The target was phage baseplate assembly protein W from Plesiomonas shigelloides.

Target sequence: MFGMDARTGRTLRGFEQLASRLQQLFTTRQGSRYRRRAFGCHVPDYLGRNVSPDVALLIKADMFDAMADPANGITDFSPKRIELKPADAGFFVSIFGHYEGEYVEVKVHV

Starting minibinder sequence: DLTDEARVIIARKIIRAAHNARETGKMETYRFVINLGRDTLKVIEKYSDDEETIERLRRAIAA

Predicted starting complex, target first:
């Protein structure tokens, strides 16, 4: 028998796929994909800057914009809050929101 | 520190994000983006002469 709790198994697998899609989205400059020119964001344009509150606002605005853009296909997640933390390379990003009715935290590294 | 141009870019992204969130039924996202827009509006009203973008942001917040 290969059956698992379908709700639990599907939720975990779907969440991992969401995290992968968000990781891909936030590391892809819009227009850089030859088959999906509309897919992407502008976040990579800002990653070389010192992170001040104003730069953090710009990055968050771009992330919300990208997640809301229908071309990026993020239809199963409703983001509510984004936190940025410096990393040795790039940033650790925590995106909080509702996934399939559950409040979740998605972590990506950009 | 951000330039006035960068603040206008933020405002335009907020306007677009709010529109798309409403169009896809993500109303909790919409509310949060609108709140971010109110904070942005307070800043760009003081320092920007881009009246078209300011008015567009006001309309997006009011909608």
């Amino acid at each position: 028998m290969f059956g698992m709790d379908a709700r639990t198994g599907r939720t975990l697998r779907g969440f991992e796929q969401l995290a992968s899609r968000l990781q891909q989205l936030f590391t892809t400059r819009q227009g850089s994909r030859y088959r999906r020119r509309a897919f992407g964001c502008h976040v990579p344009d800002y990653l070389g800057r010192n992170v001040s509150p104003d730069v953090a606002l710009l990055i968050k605005a771009d992330m919300f914009d990208a997640m809301a853009d229908p071309a990026n296909g993020i239809t199963d997640f409703s983001p509510k809050r984004i936190e940025l933390k410096p990393a040795d390379a790039g940033f650790f990003v925590s995106i909080f929101g509702h996934y399939e009715g559950e409040y979740v935290e998605v972590k990506v590294h950009v | 520190d951000l330039t006035d141009e960068a603040r206008v870019i933020i405002a335009r992204k907020i306007i677009r994000a709010a529109h798309n969130a409403r169009e896809t039924g993500k109303m909790e996202t919409y509310r949060f983006v609108i709140n971010l827009g109110r904070d942005t509006l307070k800043v760009i009203e003081k320092y920007s002469d881009d009246e078209e973008t300011i008015e567009r942001l006001r309309r997006a917040i009011a909608a």

However plausible, all structures and binding effects described here were computed, not measured.

With A17R + F32D, predicted affinity fell relative to the starting design, which remained the current lead. A17, in binder helix 1, had rested against target F64 and D65, and F32, in helix 2, against target F64 and K80. The mutant could not be placed reliably, and the two effects could not be separated.

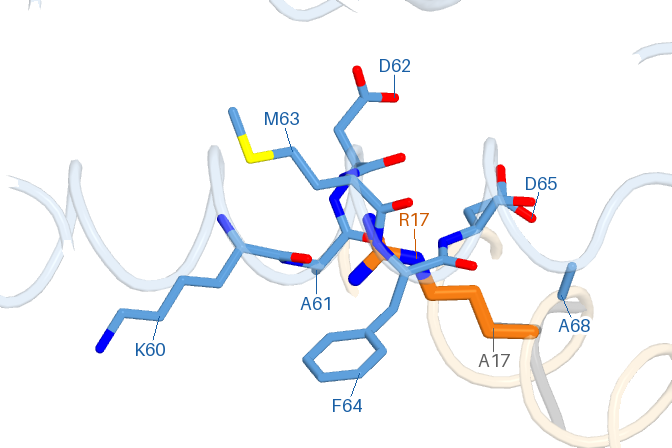
A17R, overlaid on the earlier pose near target F64 and D65, with the old side chain gray, the new one orange and target residues blue. Here and below, any dashes link polar atoms that lie close in one sampled model; some don't hold up in repeat predictions, and the text doesn't count them.

F32I alone gave a predicted gain and was carried forward. Isoleucine kept the contacts with target F64 and K80, while binder E28 gained a salt bridge to K80, and binder L2 and I14 reached target L58 and A61, respectively. The benefit may have come from this wider settling of the interface.

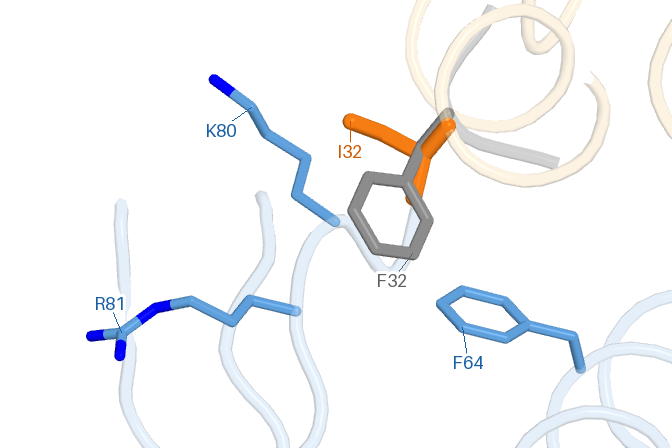
F32I beside target F64 and K80.

K13F + I32T left predicted affinity about level and was not kept. In helix 1, F13 gave up lysine's salt bridge to target D62 but added contacts with target H42, L58 and A61, while T32 hydrogen-bonded to the target K80 backbone. Binder R7 lost its salt bridge to target D54, so gains and losses perhaps cancelled.

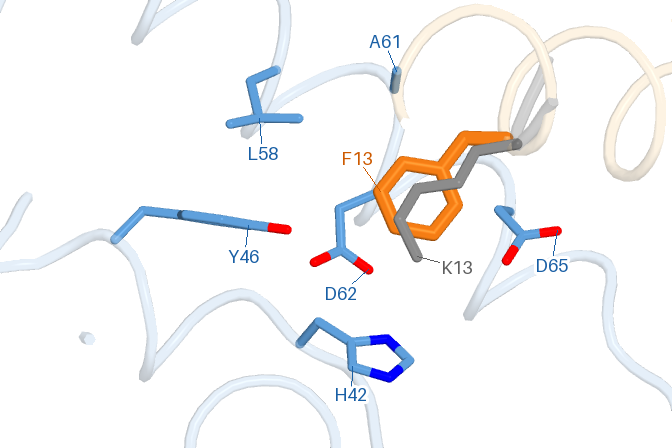
K13F among target H42, L58, A61 and D62.

The T29Y mutant was predicted to bind far more weakly than the current lead. T29, in helix 2, had sat against target P79 and hydrogen-bonded to its backbone. No dependable model of the complex emerged, but tyrosine was probably too long to reproduce this close approach to the target strand.

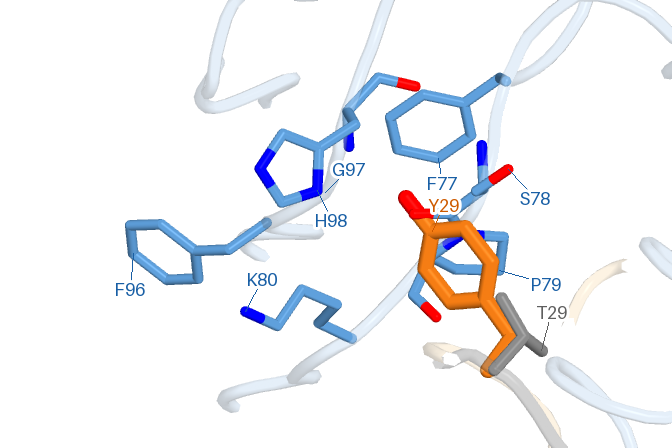
T29Y, overlaid on the earlier pose near target S78, P79 and K80.

A17I + K26H brought a large predicted loss and an uncertain binding mode. A17 had lain against target D65, while K26, in the loop between the binder helices, had hydrogen-bonded to the backbone of target I74 and F77. Isoleucine may have crowded the target helix, or histidine may have lacked lysine's reach.

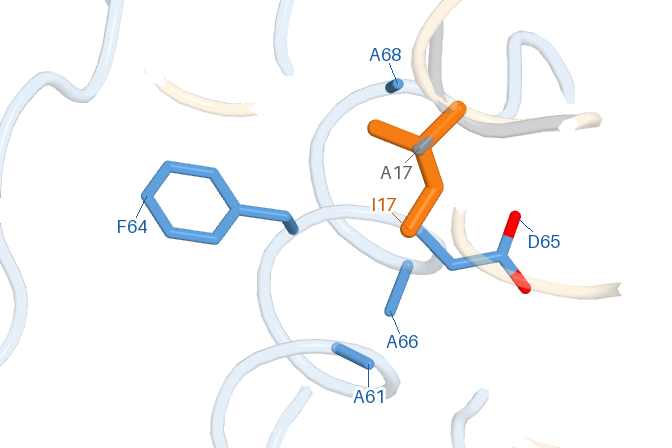
A17I, overlaid on the earlier pose near target F64 and D65.

The modelled interface deteriorated with I10L + N20Y, both in helix 1. L10 touched target L57 as well as L58, and Y20 extended from target A68 to D69 and P70. These added contacts did not explain the loss.

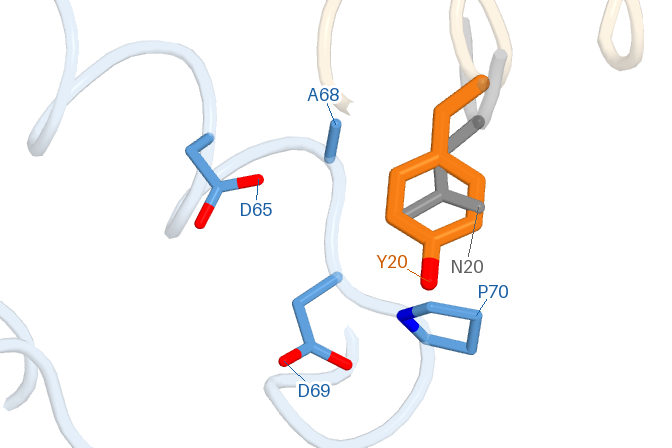
N20Y near target A68, D69 and P70.

For I10V + K26I, predicted affinity fell sharply. I10 had contacted target L58, and K26 had bonded to the target backbone at I74 and F77. The mutant's placement was unreliable. An isoleucine side chain cannot donate hydrogen bonds, which offered a likely cause, although the shorter valine may have contributed.

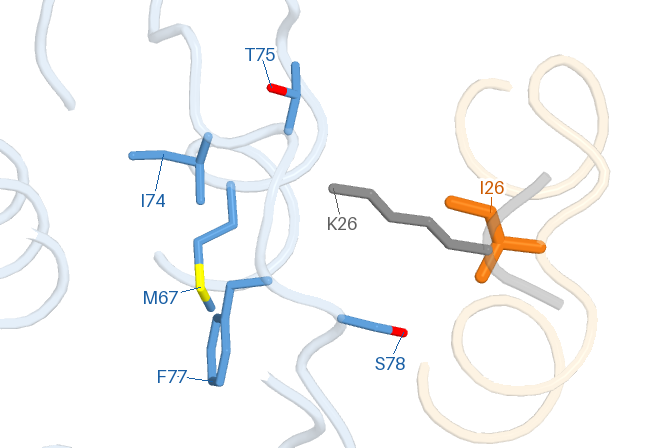
K26I near target I74, F77 and S78.

D1S + I10T was predicted to bind far more tightly and became the current lead. T10 contacted target L57 in addition to L58, and binder R7, I9 and K13 gained contacts along the same target helix, although L2 lost its hold there. The terminal D1 had grazed target D54, whereas S1 made no lasting contact. Relief of charge repulsion or a better fit of the small threonine could each have helped.

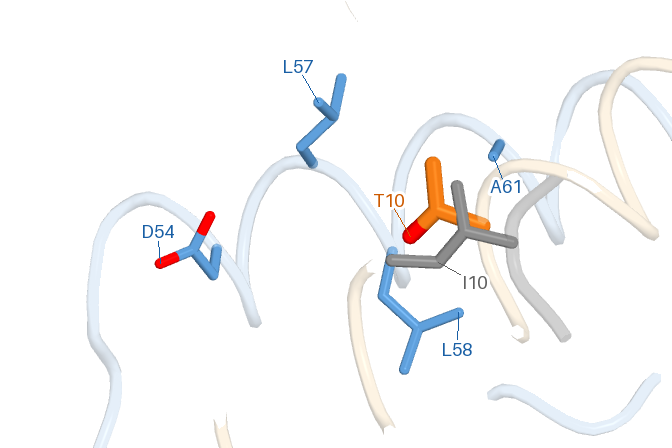
I10T beside target L57 and L58.

A6K + L36F was expected to be a much weaker binder, and its position on the target was unresolved. A6, in helix 1, had only brushed target L58, while L36, in helix 2, had leaned on target F64. Lysine may have been repelled by nearby target R49, or phenylalanine may have crowded F64.

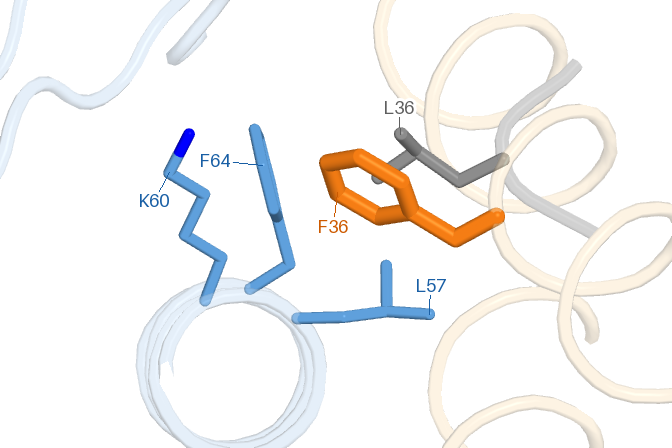
L36F near target L57, K60 and F64.

A large predicted loss followed E28K. In helix 2, E28 had formed a salt bridge with target K80. The mutant yielded no trustworthy complex, but reversing the charge presumably turned that attraction into repulsion.

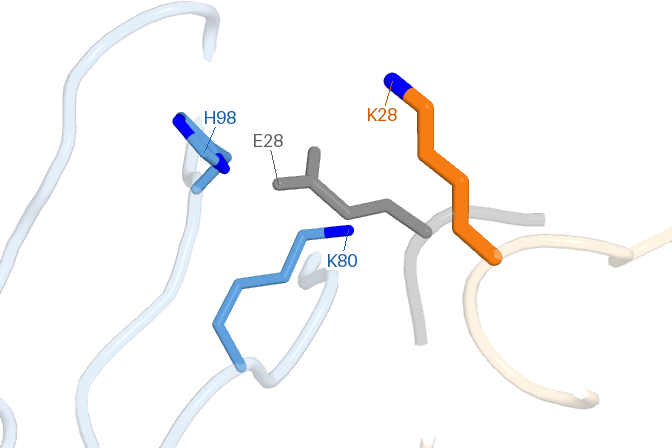
E28K near target K80 and H98.

A6E made little difference to predicted affinity, and the current lead stood. Glutamate reached target R49 to form a salt bridge unavailable to alanine, and binder S1 and L2 gained backbone hydrogen bonds to target R49 and D54. Packing lost at binder R7, I9 and T10 may have offset these additions.

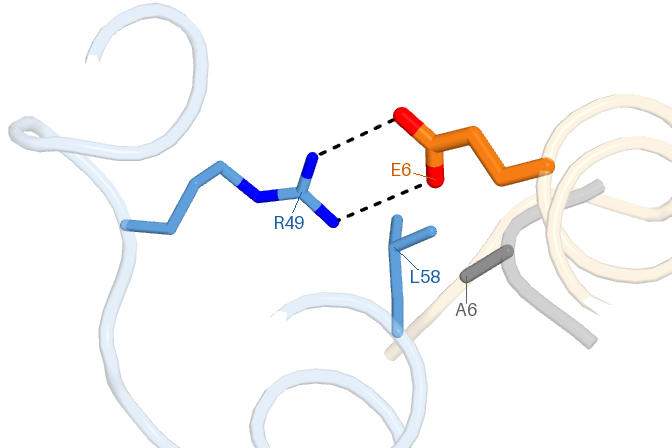
A6E beside target R49 and L58.

With A6E + I14F, the modelled interface improved, and both changes were retained. E6 again paired with target R49. In helix 1, I14 had scarcely reached target A61, whereas F14 lay against both L57 and A61. Since A6E alone had been neutral, the gain probably came from the ring covering this hydrophobic patch, possibly in concert with E6.

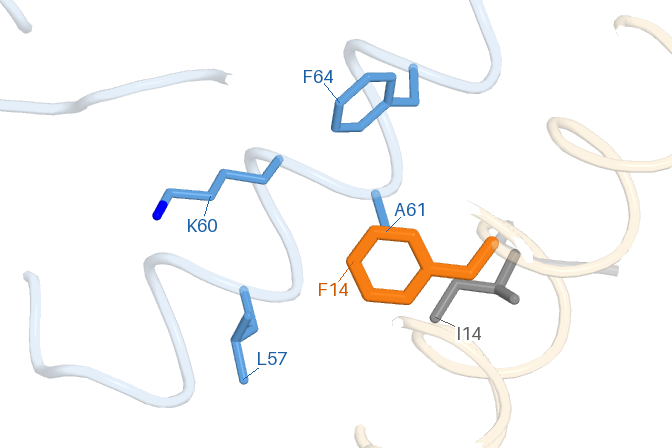
I14F beside target L57 and A61.

Predicted affinity fell steeply with A17L + K26Q. L17 kept alanine's contacts with target F64 and D65, but Q26 lost the hydrogen bonds to the backbone of target I74 and F77. Binder K13 and N20 also lost packing against the target helix. Either the missing loop anchor or leucine wedging the helices apart could have been responsible.

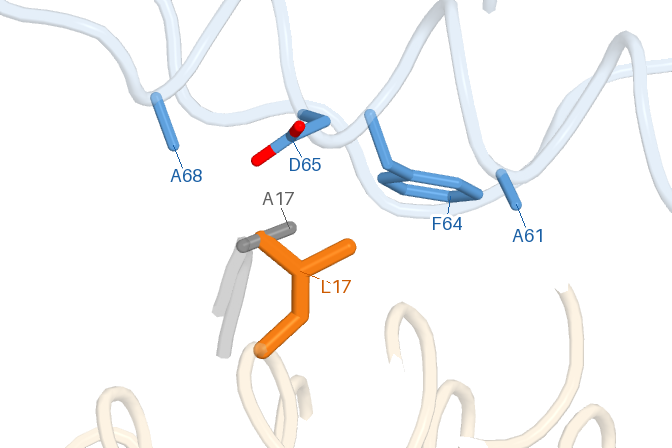
A17L beside target F64 and D65.

The I32D mutant was predicted to bind about as well as the current lead and was set aside. Aspartate replaced packing against target K80 with a salt bridge, while binder E28 lost its own packing there. This tolerance suggested that A17R had driven the loss in A17R + F32D, although the backgrounds differed.

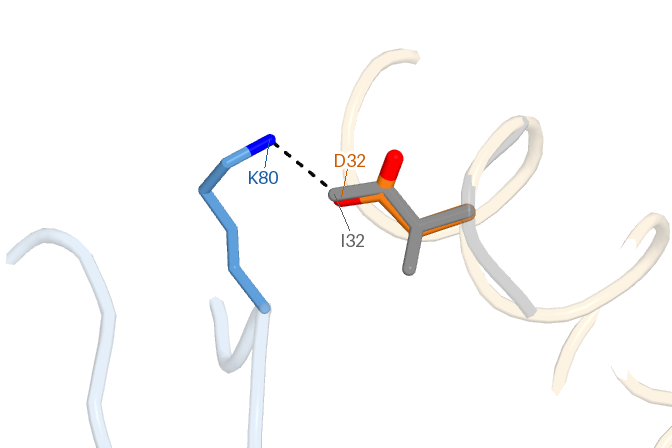
I32D beside target K80.

F14W produced neither a predicted gain nor a loss and was not adopted. Tryptophan kept the contacts with target L57 and A61 and extended to K60 and F64, but binder T10 lost contact with L57. Phenylalanine apparently already supplied most of the useful coverage.

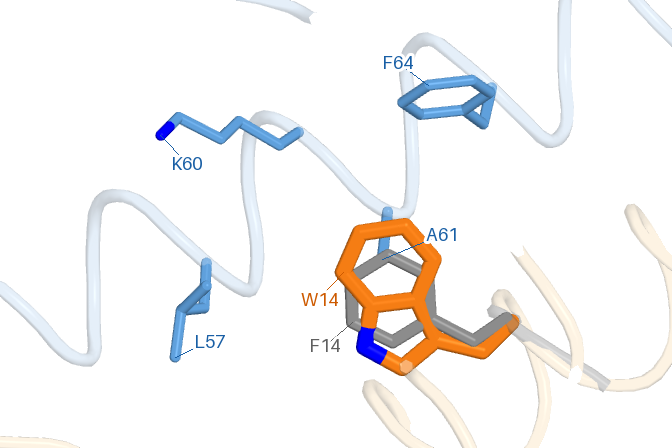
F14W among target L57, K60, A61 and F64.

After L2D, predicted affinity was essentially unchanged, and leucine stayed. Near the binder's N-terminus, L2 had touched target D54, V55 and L58, whereas aspartate found no stable partner. Binder S1 lost its bond to target R49, but R7 and I9 regained packing, perhaps in compensation.

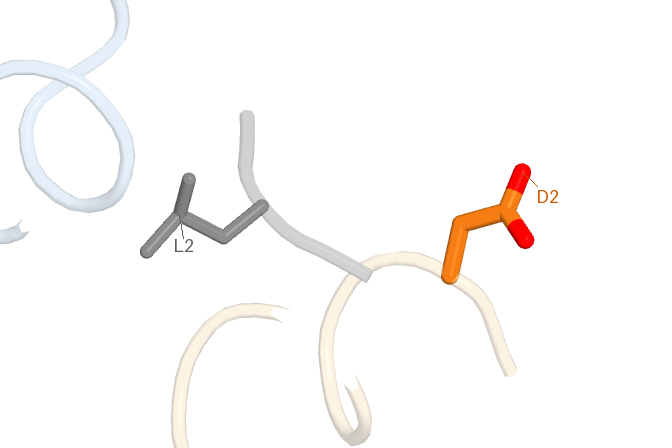
L2D, with the old binder overlaid on the new pose.

I32W also left predicted binding much the same and was not carried forward. Tryptophan retained the contact with target K80, hydrogen-bonded to its backbone and reached target F64. The extra contacts brought no evident benefit, consistent with a permissive position.

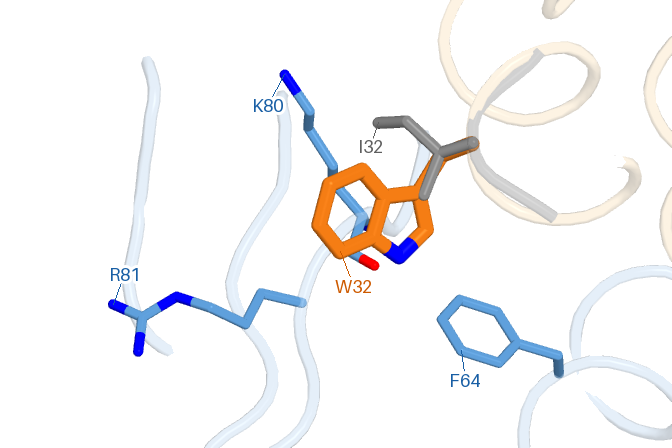
I32W beside target F64 and K80.

Predicted affinity held steady with D4K + N20R, leaving the current lead in place. Position 4 of helix 1 had no persistent target contact with either side chain. R20 kept the contact with target A68, reached D69 and P70, and formed a salt bridge with D65. That bridge may have added little because binder R16 already paired with D65.

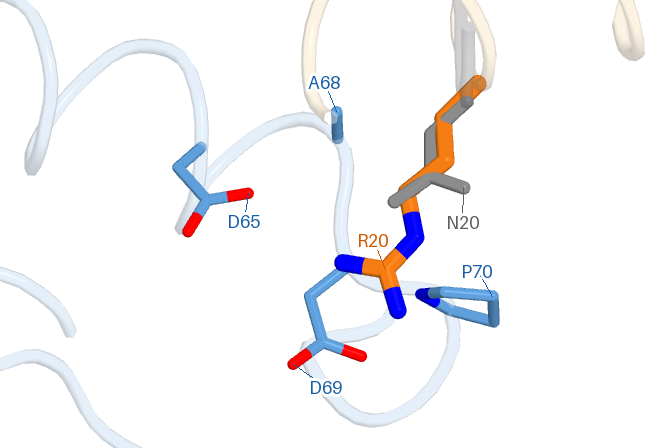
N20R near target D65, A68, D69 and P70.

The modelled interface deteriorated greatly with F14Y + K26I. Y14 hydrogen-bonded to the target L57 backbone and contacted target K60 and A61. I26 still touched target S78 but lost the bonds to I74 and F77. Every mutant lacking K26 had shown a large predicted loss, which implicated the lysine, although it was never changed alone.

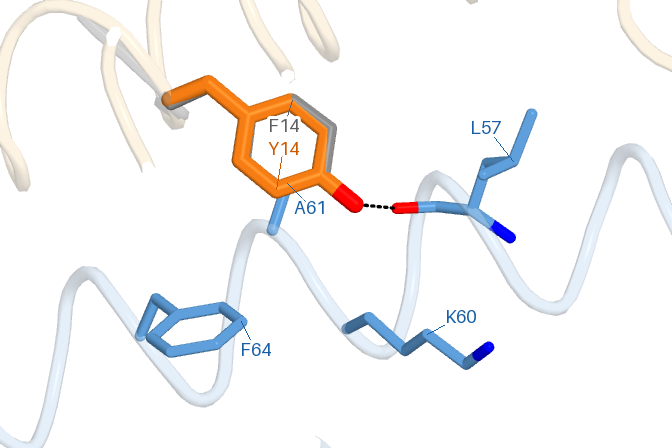
F14Y beside target L57, K60 and A61.

The best design overall carried D1S + A6E + I10T + I14F + F32I. Its interface was modelled with confidence, and it was expected to be a far stronger binder than the starting design.

Final sequence: SLTDEERVITARKFIRAAHNARETGKMETYRIVINLGRDTLKVIEKYSDDEETIERLRRAIAA

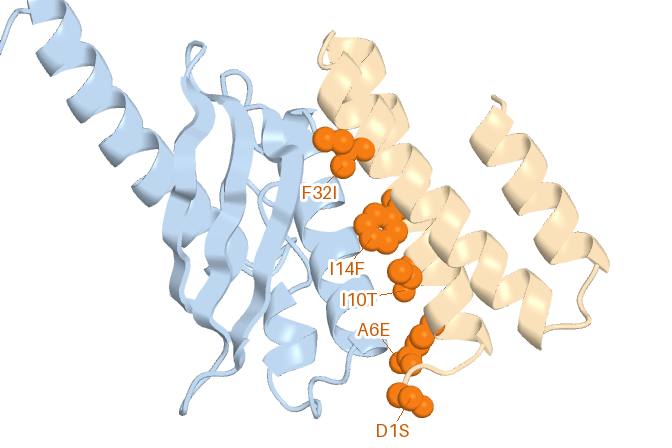
The final complex, with the target pale blue, the binder pale orange and side chains that differ from the start as orange spheres.

Taken together, the predictions favored a binder that covered the target helix from D54 to A68 while holding the neighbouring loop and strand. In binder helix 1, this meant a small threonine at position 10 against target L57 and L58, and phenylalanine or tryptophan at 14 over L57 and A61. Binder R7, K13 and R16 matched the acidic target residues D54, D62 and D65, although none was tested alone. The neutral S1 was favored together with T10, while E6 paired with target R49 without helping by itself. In the binder loop and helix 2, the predictions favored lysine at 26 for the target backbone at I74 and F77, an acidic side chain at 28 for target K80, and a compact hydrogen-bonding threonine at 29 for target P79. Positions 2 and 32 tolerated varied chemistry, though isoleucine was preferred to phenylalanine at 32. The predictions argued against a positive charge at 28 and a bulky ring at 29 and, from paired changes only, against replacing K26, enlarging A17, or introducing A6K + L36F or I10L + N20Y.